A glutamate in an acidic loop is the landmark of this site on a CENP-V/GFA domain-containing protein from Morchella. Nearby lie a hydrophobic patch of leucine and phenylalanine and a short strand near the end of the chain. The binder is a nanobody of 114 residues. All structures and effects on binding described here are computed, and however believable they look, none has been measured.

The target, possibly one domain of a longer protein: MPANAVPPAKCLCGGIKLTFEEDAEPEVNYCYCKHCSAGAGGLYQLNFAFNETAVTIEDPQKLMAVYIITGCESGKPKPKYFCGKCGCTMFTKPEALPGKMFVKGSLVEGGSNFKPTAELFIKYRPSFVVPVEGAAQLESQ

The starting nanobody: QVQLVESGGGLVQAEGSLRLSCLVSGDISMNVPLGWYRQAPGKQREFVARIGGRGRLKYADSVRGRFTISKDNSKKTLYLQMGSLQPEDTAVYYCRLEALRDYWGQGTQVTVSS

Structure prediction before any mutation:
């Protein structure tokens, strides 16, 4: 594998796997919005935002389910795709950004090694969380 | 709010050199993919060169060995050093920044006379 390729993502049970185009360069971001922090069960969501054409989904047992998140600050729905067996959120496809897949970076093998280039919805960032140096600091997406 | 402004184009003789600059303004990271594209009259826009967010370089075969892409993060500027220019390199050159959205400059004209 090339040194800069993004490794695959898997849900906890391993039933769903995402692989990515060799030369894909997703935006790595932290999103602090309420839906993202709730969905992550943490202070923010680590996202790898790919063009959907760069993502291959392997789901031979047809475990993938969807929940439509509404009430987003964008005013548009955000479908959440998750493993129906183990519950892991795999990605979202916000309608505000057609053609983008926000893959959940904690499921990417070695995903914590990718420094974000943007932080989104920073008005919700807890005061004790230090901004990432060099990342764009955005009030929205 | 994010803007890309190219400069450095002009008229140059064949075998000459030219350096293009693209100034990036606004709240945007320079550690994202940045690139140069060109469009000659009556042709589709084509890829020239790209520097990835983590530094990976790619060049179109037609320019490999003659052009060098680089950037200076402190100046928020992307560069294209063009050497051994030929009339076939005549085009409008555009810079591109690939973040969550694509950003494009307005272009700068390069004309190579024989």
């Amino acid at each position: 594998m090339p040194a800069n390729a993004v490794p695959p993502a898997k849900c906890l049970c391993g039933g769903i796997k995402l692989t990515f185009e060799e030369d894909a360069e997703p935006e790595v971001n932290y999103c602090y919005c309420k839906h993202c922090s709730a969905g992550a069960g943490g202070l923010y969501q680590l996202n790898f935002a790919f063009n959907e054409t760069a993502v291959t989904i392997e789901d031979p047992q047809k475990l993938m389910a969807v929940y439509i998140i509404t009430g987003c600050e964008s005013g548009k729905p955000k479908p959440k795709y998750f493993c129906g067996k183990c519950g892991c959120t795999m990605f979202t496809k916000p309608e505000a950004l057609p053609g983008k897949m926000f893959v959940k970076g904690s499921l990417v093998e070695g995903g914590s090694n990718f420094k974000p280039t943007a932080e989104l919805f920073i008005k919700y960032r807890p005061s004790f969380v230090v901004p990432v140096e060099g990342a764009a600091q955005l009030e929205s997406q | 709010q994010v803007q890309l402004v190219e400069s450095g184009g002009g008229l140059v003789q064949a075998e000459g050199s030219l350096r293009l600059s693209c100034l990036v303004s606004g709240d945007i990271s320079m550690n994202v993919p940045l690139g140069w594209y060109r469009q000659a009259p009556g042709k589709q826009r084509e890829f020239v060169a790209r520097i990835g967010g983590r530094g990976r370089l790619k060049y179109a075969d037609s320019v490999r060995g003659r052009f060098t892409i680089s950037k200076d993060n402190s100046k928020k500027t992307l560069y294209l050093q063009m050497g051994s220019l030929q009339p076939e390199d005549t085009a409008v050159y555009y810079c591109r920044l690939e973040a969550l959205r694509d950003y494009w400059g307005q272009g700068t004209q390069v004309t190579v006379s024989s």

Numbering is sequential along each chain, with no antibody scheme applied. The landmark is target Glu25, which meets the nanobody's CDR1 and CDR2 loops, while CDR3 covers target Leu97 and Phe102. Each step makes substitutions in the reference, the best design so far.

The first step, D27N+G53S+R101D, weakens the modelled interaction. Binder Asn27 in CDR1 gains a hydrogen bond to the backbone of target Gln137, and Ser53 in CDR2 adds one to target Glu25. In CDR3, however, Asp101 loses the bond that arginine makes to the backbone of target Gln141. That loss, with its charge reversal, may outweigh the gains.

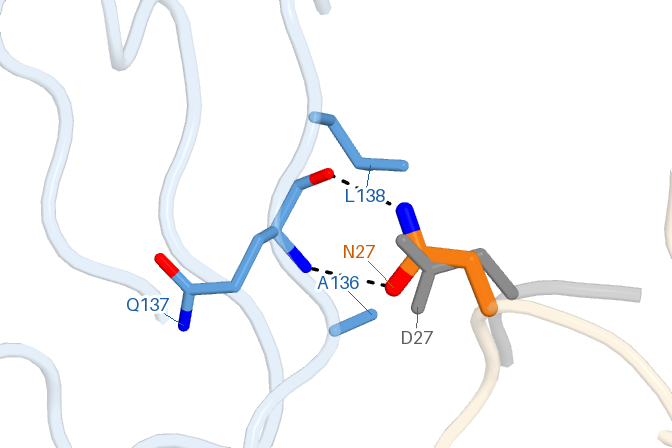
D27N beside target Ala136, Gln137 and Leu138, with the old side chain gray, the new one orange and the target's residues blue. These views use one predicted model apiece and draw its polar contacts as dashes; only those that persist from model to model count as bonds in the text.

With V32A+L34M+R101Y, the modelled interaction gets much weaker. Binder Val32 rests against target Thr117 in the reference, and Leu34 has no lasting target contact. The variant cannot be placed reliably, so the roles of the smaller alanine and the missing arginine are uncertain.

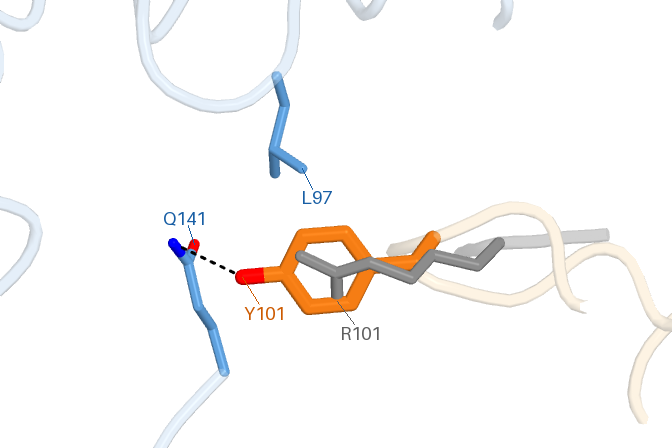
R101Y with target Leu97 and Gln141.

V32N+P33L+L100I makes the modelled interaction stronger. Binder Asn32 hydrogen-bonds to target Glu27 and Thr117, which suggests that an amide suits this polar spot better than valine. Leu33 lies against target Glu25, as proline did. Ile100 keeps target Leu97 and Phe102 and reaches Gln141, but gives up leucine's backbone bonds to target Glu27 and Lys100.

Elsewhere, binder Arg50 gains a salt bridge and a backbone bond with target Asp23, Asp27 reaches target Leu138, and Gly53 loses its bond to target Glu25. The credit cannot be divided, and all three substitutions enter the reference.

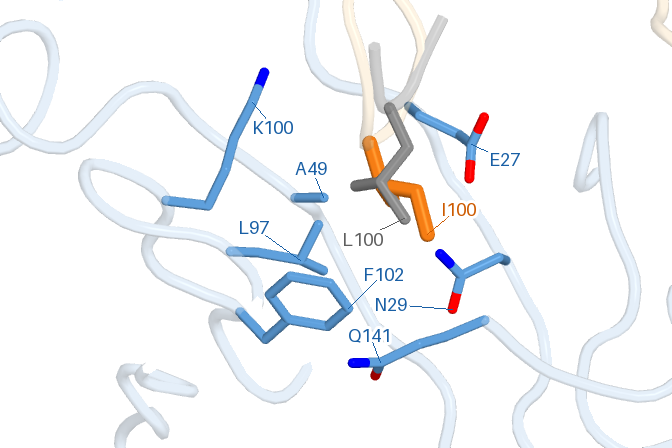
L100I among target Glu27, Leu97, Lys100, Phe102 and Gln141.

After S29R+K58R, the modelled interaction is far weaker. In the reference, binder Ser29 in CDR1 sits against target Thr117, and Lys58 in CDR2 forms a salt bridge with target Asp23. No dependable arrangement emerges for the variant. Since K58R preserves the charge, a poor fit at position 29 is a reasonable guess.

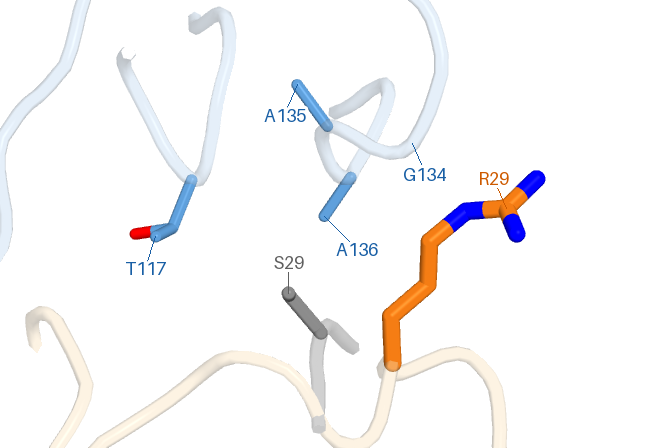
S29R near target Thr117, Gly134, Ala135 and Ala136.

N31D+R56V+R101L also weakens the modelled interaction greatly, leaving the binding position uncertain. Binder Asn31 only grazes target Thr117, but Arg56 in CDR2 pairs with target Glu25 and hydrogen-bonds to the backbone of Glu22 and Ala24. Valine can do neither. Removing two arginines and adding an aspartate probably suits this acidic site poorly.

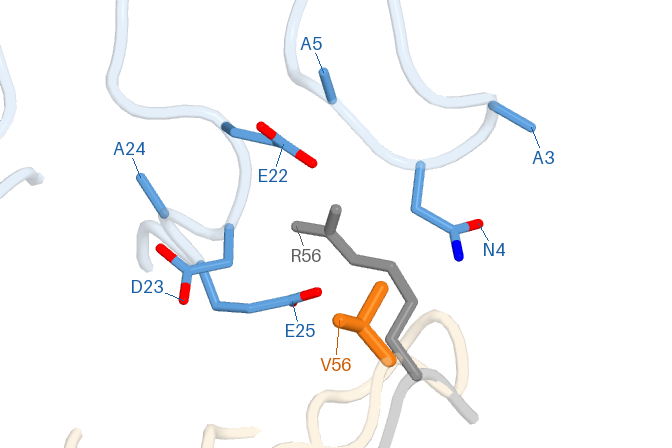
R56V beside target Asn4, Glu22, Asp23, Ala24 and Glu25.

The step I28V+R54Y+R101Y gives a weaker modelled interaction. Binder position 28 stays at the fringe of target Ala136. Tyr54 trades arginine's contacts with target Asn4 and Phe114 for a hydrogen bond to the Lys115 backbone, while Tyr101 keeps target Leu97 but loses the bond to Gln141. The rings seem to replace only part of what the arginines offer.

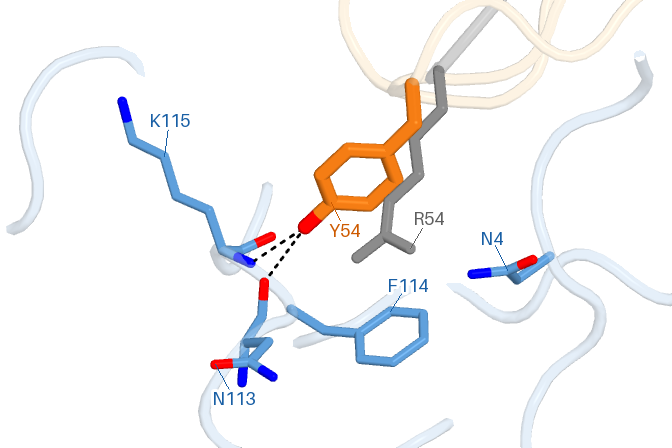
R54Y with target Asn4, Phe114 and Lys115.

With D27Y+R54S+R101Y, the modelled interaction weakens sharply, and no trustworthy complex results. The same two arginines go, along with binder Asp27, which lies along target Ala136 and Leu138 and bonds to the Gln137 backbone. Serine may be too short to reach target Phe114, or tyrosine too bulky beside the strand.

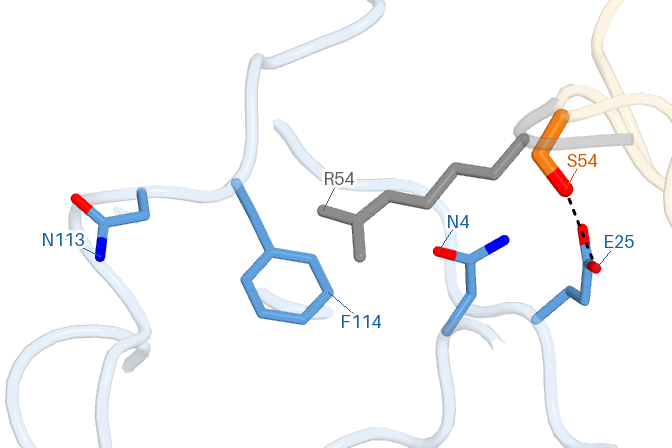
R54S near target Asn4, Glu25 and Phe114.

L33D+R56L+K58P leaves the modelled interaction much weaker. The variant's placement is unresolved, but charge offers a likely reason. Binder Asp33 puts a carboxylate where leucine touches target Glu25, and the other substitutions remove salt bridges to target Glu25 and Asp23. Proline may also distort the nanobody's backbone.

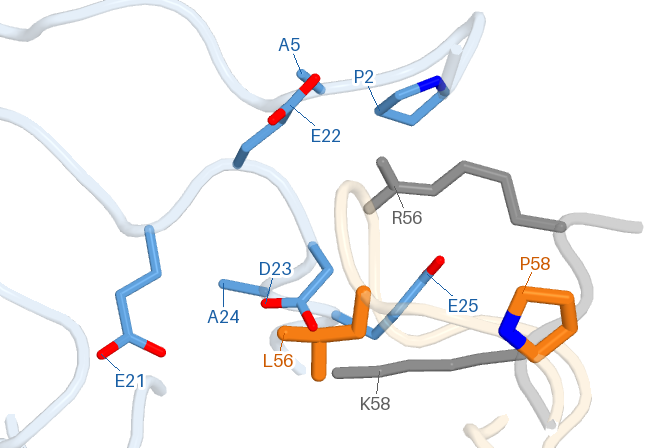
R56L and K58P, with the variant laid onto the earlier design's pose, beside target Glu22, Asp23, Ala24 and Glu25.

Under D27E+R50I, the modelled interaction holds about level. Binder Glu27 keeps aspartate's contacts along the target strand, while Ile50 lets go of target Asp23. Binder Gly53 and Arg54 gain hydrogen bonds to target Glu25 and Asn4, respectively, and Arg56 loses its bond to target Glu22. Gains and losses may cancel, and the reference stays unchanged.

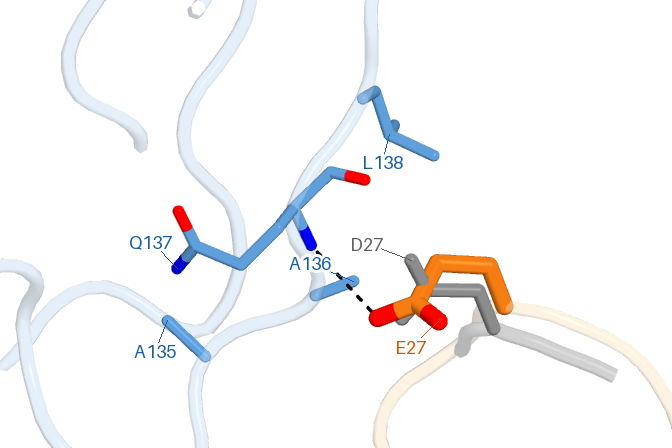
D27E along target Ala135, Ala136, Gln137 and Leu138.

N32R+R101Y produces a far weaker modelled interaction, with no settled binding position. Arginine might seem a natural partner for target Glu27, but it may be too long for the place where binder Asn32 links that residue to target Thr117. The accompanying loss of Arg101 could equally be responsible.

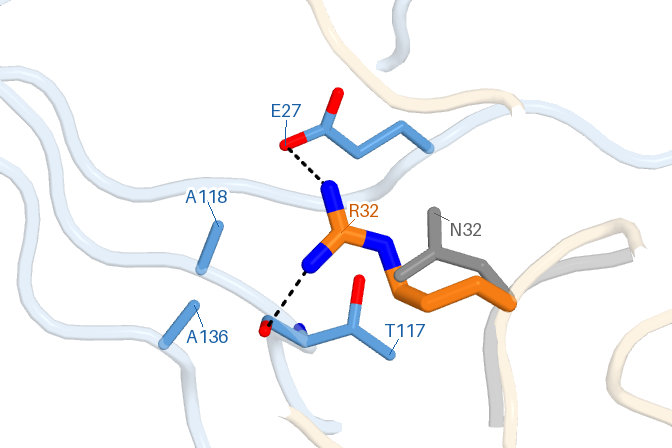
N32R with target Glu27, Thr117, Ala118 and Ala136.

With D27E+G52A, the modelled interaction gets stronger. Binder Glu27 keeps the backbone bond and now lies against target Gln137 as well as Ala136 and Leu138. In CDR2, Ala52 brings a methyl group against target Glu25, which glycine only brushed. Nearby, binder Arg54 gains a salt bridge to that glutamate and a bond to the backbone of target Asn4. The fit appears closer in both loops, though neither substitution is tested alone. Both join the reference.

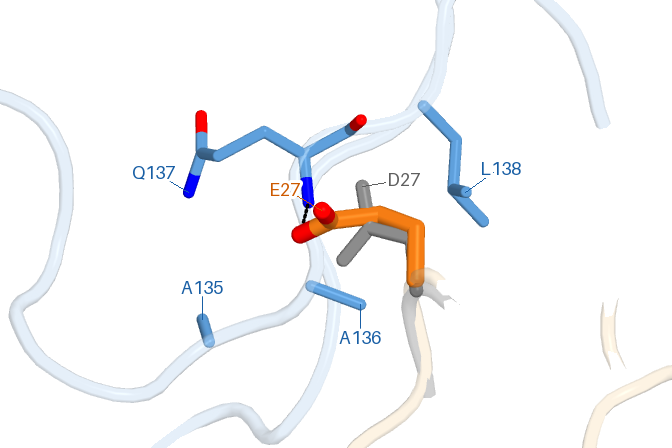
D27E beside target Ala136, Gln137 and Leu138.

The modelled interaction weakens greatly with E27H+A52R+I100Y. These substitutions alter the binder's contacts with the target's terminal strand, Glu25 and hydrophobic patch all at once. Arginine and tyrosine are much larger than the residues they replace, so crowding is plausible, but there is no reliable structure to confirm it.

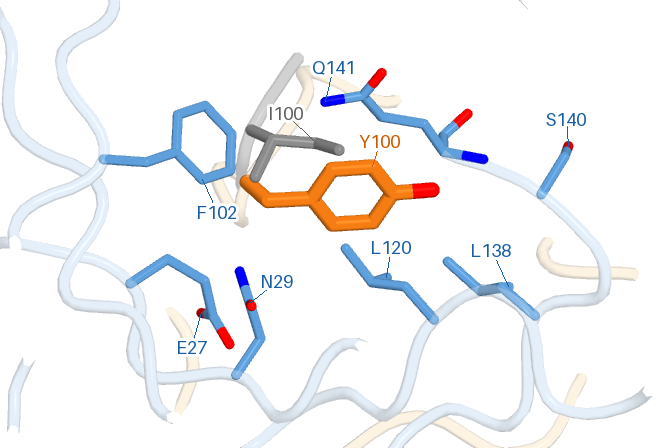
I100Y among target Glu27, Phe102, Leu120, Leu138 and Gln141.

E27D+I100L, which restores two starting residues, makes the modelled interaction weaker. The shorter binder Asp27 no longer lies against target Gln137 and Leu138, although its hydrogen bond survives. Leu100 regains a backbone bond to target Glu27, but binder Ala99 loses its own to target Lys100, and Arg101 leaves target Leu97. Glutamate and isoleucine are thus favored as a pair.

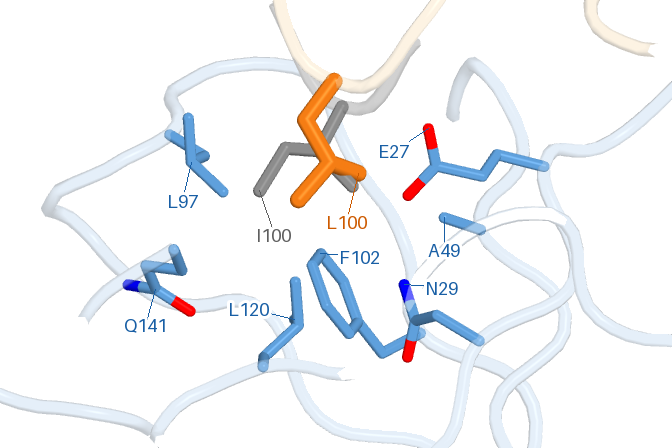
I100L with target Glu27, Leu97, Phe102 and Gln141.

S29D+R56Y results in a much weaker modelled interaction and an uncertain placement. Tyrosine can donate a hydrogen bond, but cannot reproduce the salt bridge from binder Arg56 to target Glu25. Aspartate adds negative charge where binder Ser29 meets target Thr117, and either change could matter.

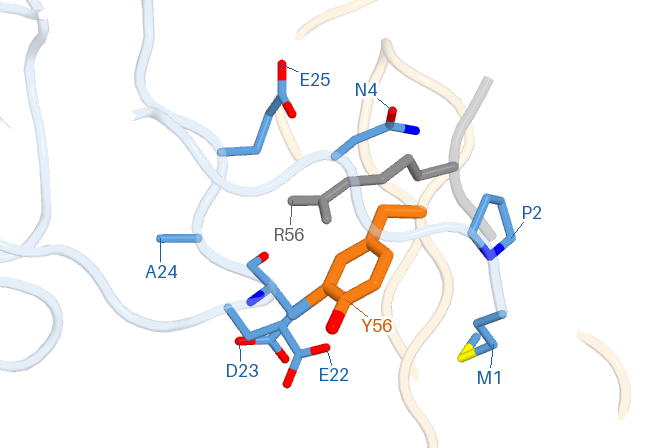
R56Y beside target Asn4, Glu22, Asp23, Ala24 and Glu25.

Following K58L+R101I, the modelled interaction is far weaker. Binder Leu58 only skims target Asp23, with the salt bridge gone. Ile101 makes scant contact with target Leu97 and loses the bond to Gln141. Both positions appear to need reach and a charged tip, which these hydrophobic residues lack.

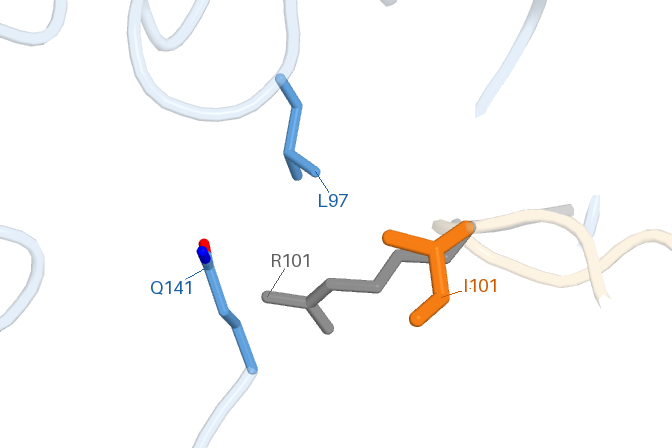
R101I near target Leu97 and Gln141.

S29I+R50N weakens the modelled interaction by a wide margin, and the complex cannot be placed with confidence. Asparagine cannot keep the salt bridge from binder Arg50 to target Asp23. Because that bridge was lost earlier with little net change, suspicion falls on the branched Ile29 near target Thr117, though this is unproven.

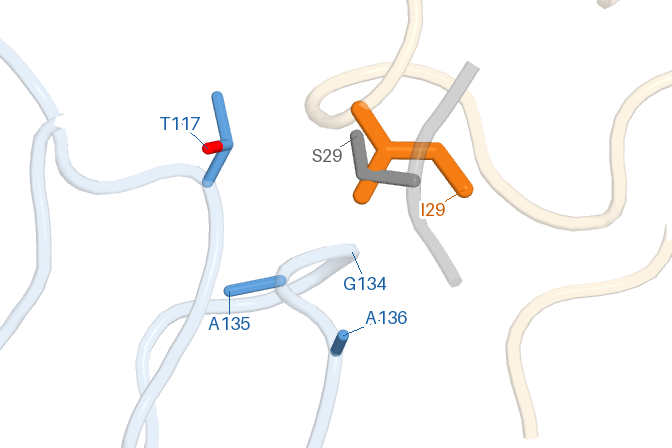
S29I with target Thr117, Gly134, Ala135 and Ala136.

The best design overall carries D27E+V32N+P33L+G52A+L100I. Its modelled interaction is much stronger than that of the starting nanobody, and its interface is predicted with moderate confidence.

The final nanobody: QVQLVESGGGLVQAEGSLRLSCLVSGEISMNNLLGWYRQAPGKQREFVARIAGRGRLKYADSVRGRFTISKDNSKKTLYLQMGSLQPEDTAVYYCRLEAIRDYWGQGTQVTVSS

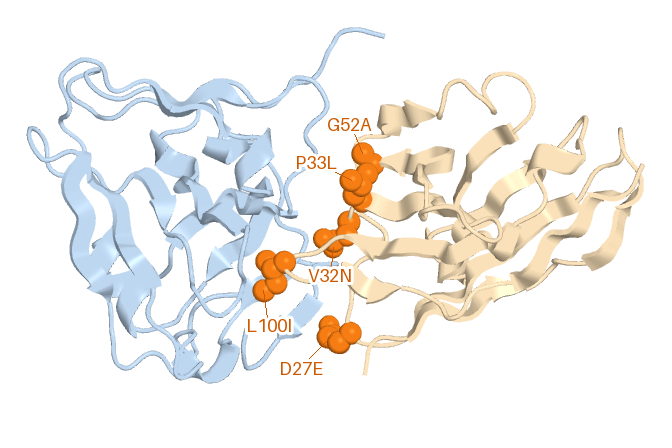
The whole final complex, with the target pale blue, the binder pale orange and the side chains that differ from the start as orange spheres.

Against this target, the predictions favor positive charge facing the acidic loop. Binder Arg54 and Arg56 pair with target Glu25, with Ala52 and Leu33 fitted against it, while Lys58 and the seemingly more dispensable Arg50 pair with target Asp23. In CDR1, they favor glutamate at 27 along the terminal strand, a small serine at 29, and asparagine at 32 to link target Glu27 and Thr117. In CDR3, they favor isoleucine at 100 over target Leu97 and Phe102, and arginine at 101 to reach the backbone of target Gln141.

They argue against trading basic residues at binder positions 54, 56, 58 and 101 for neutral or acidic ones, placing an acid next to target Glu25, and adding bulk at binder positions 29, 32 and 100 or going beyond alanine at 52. Since every step combines substitutions, these preferences for individual positions remain inferences.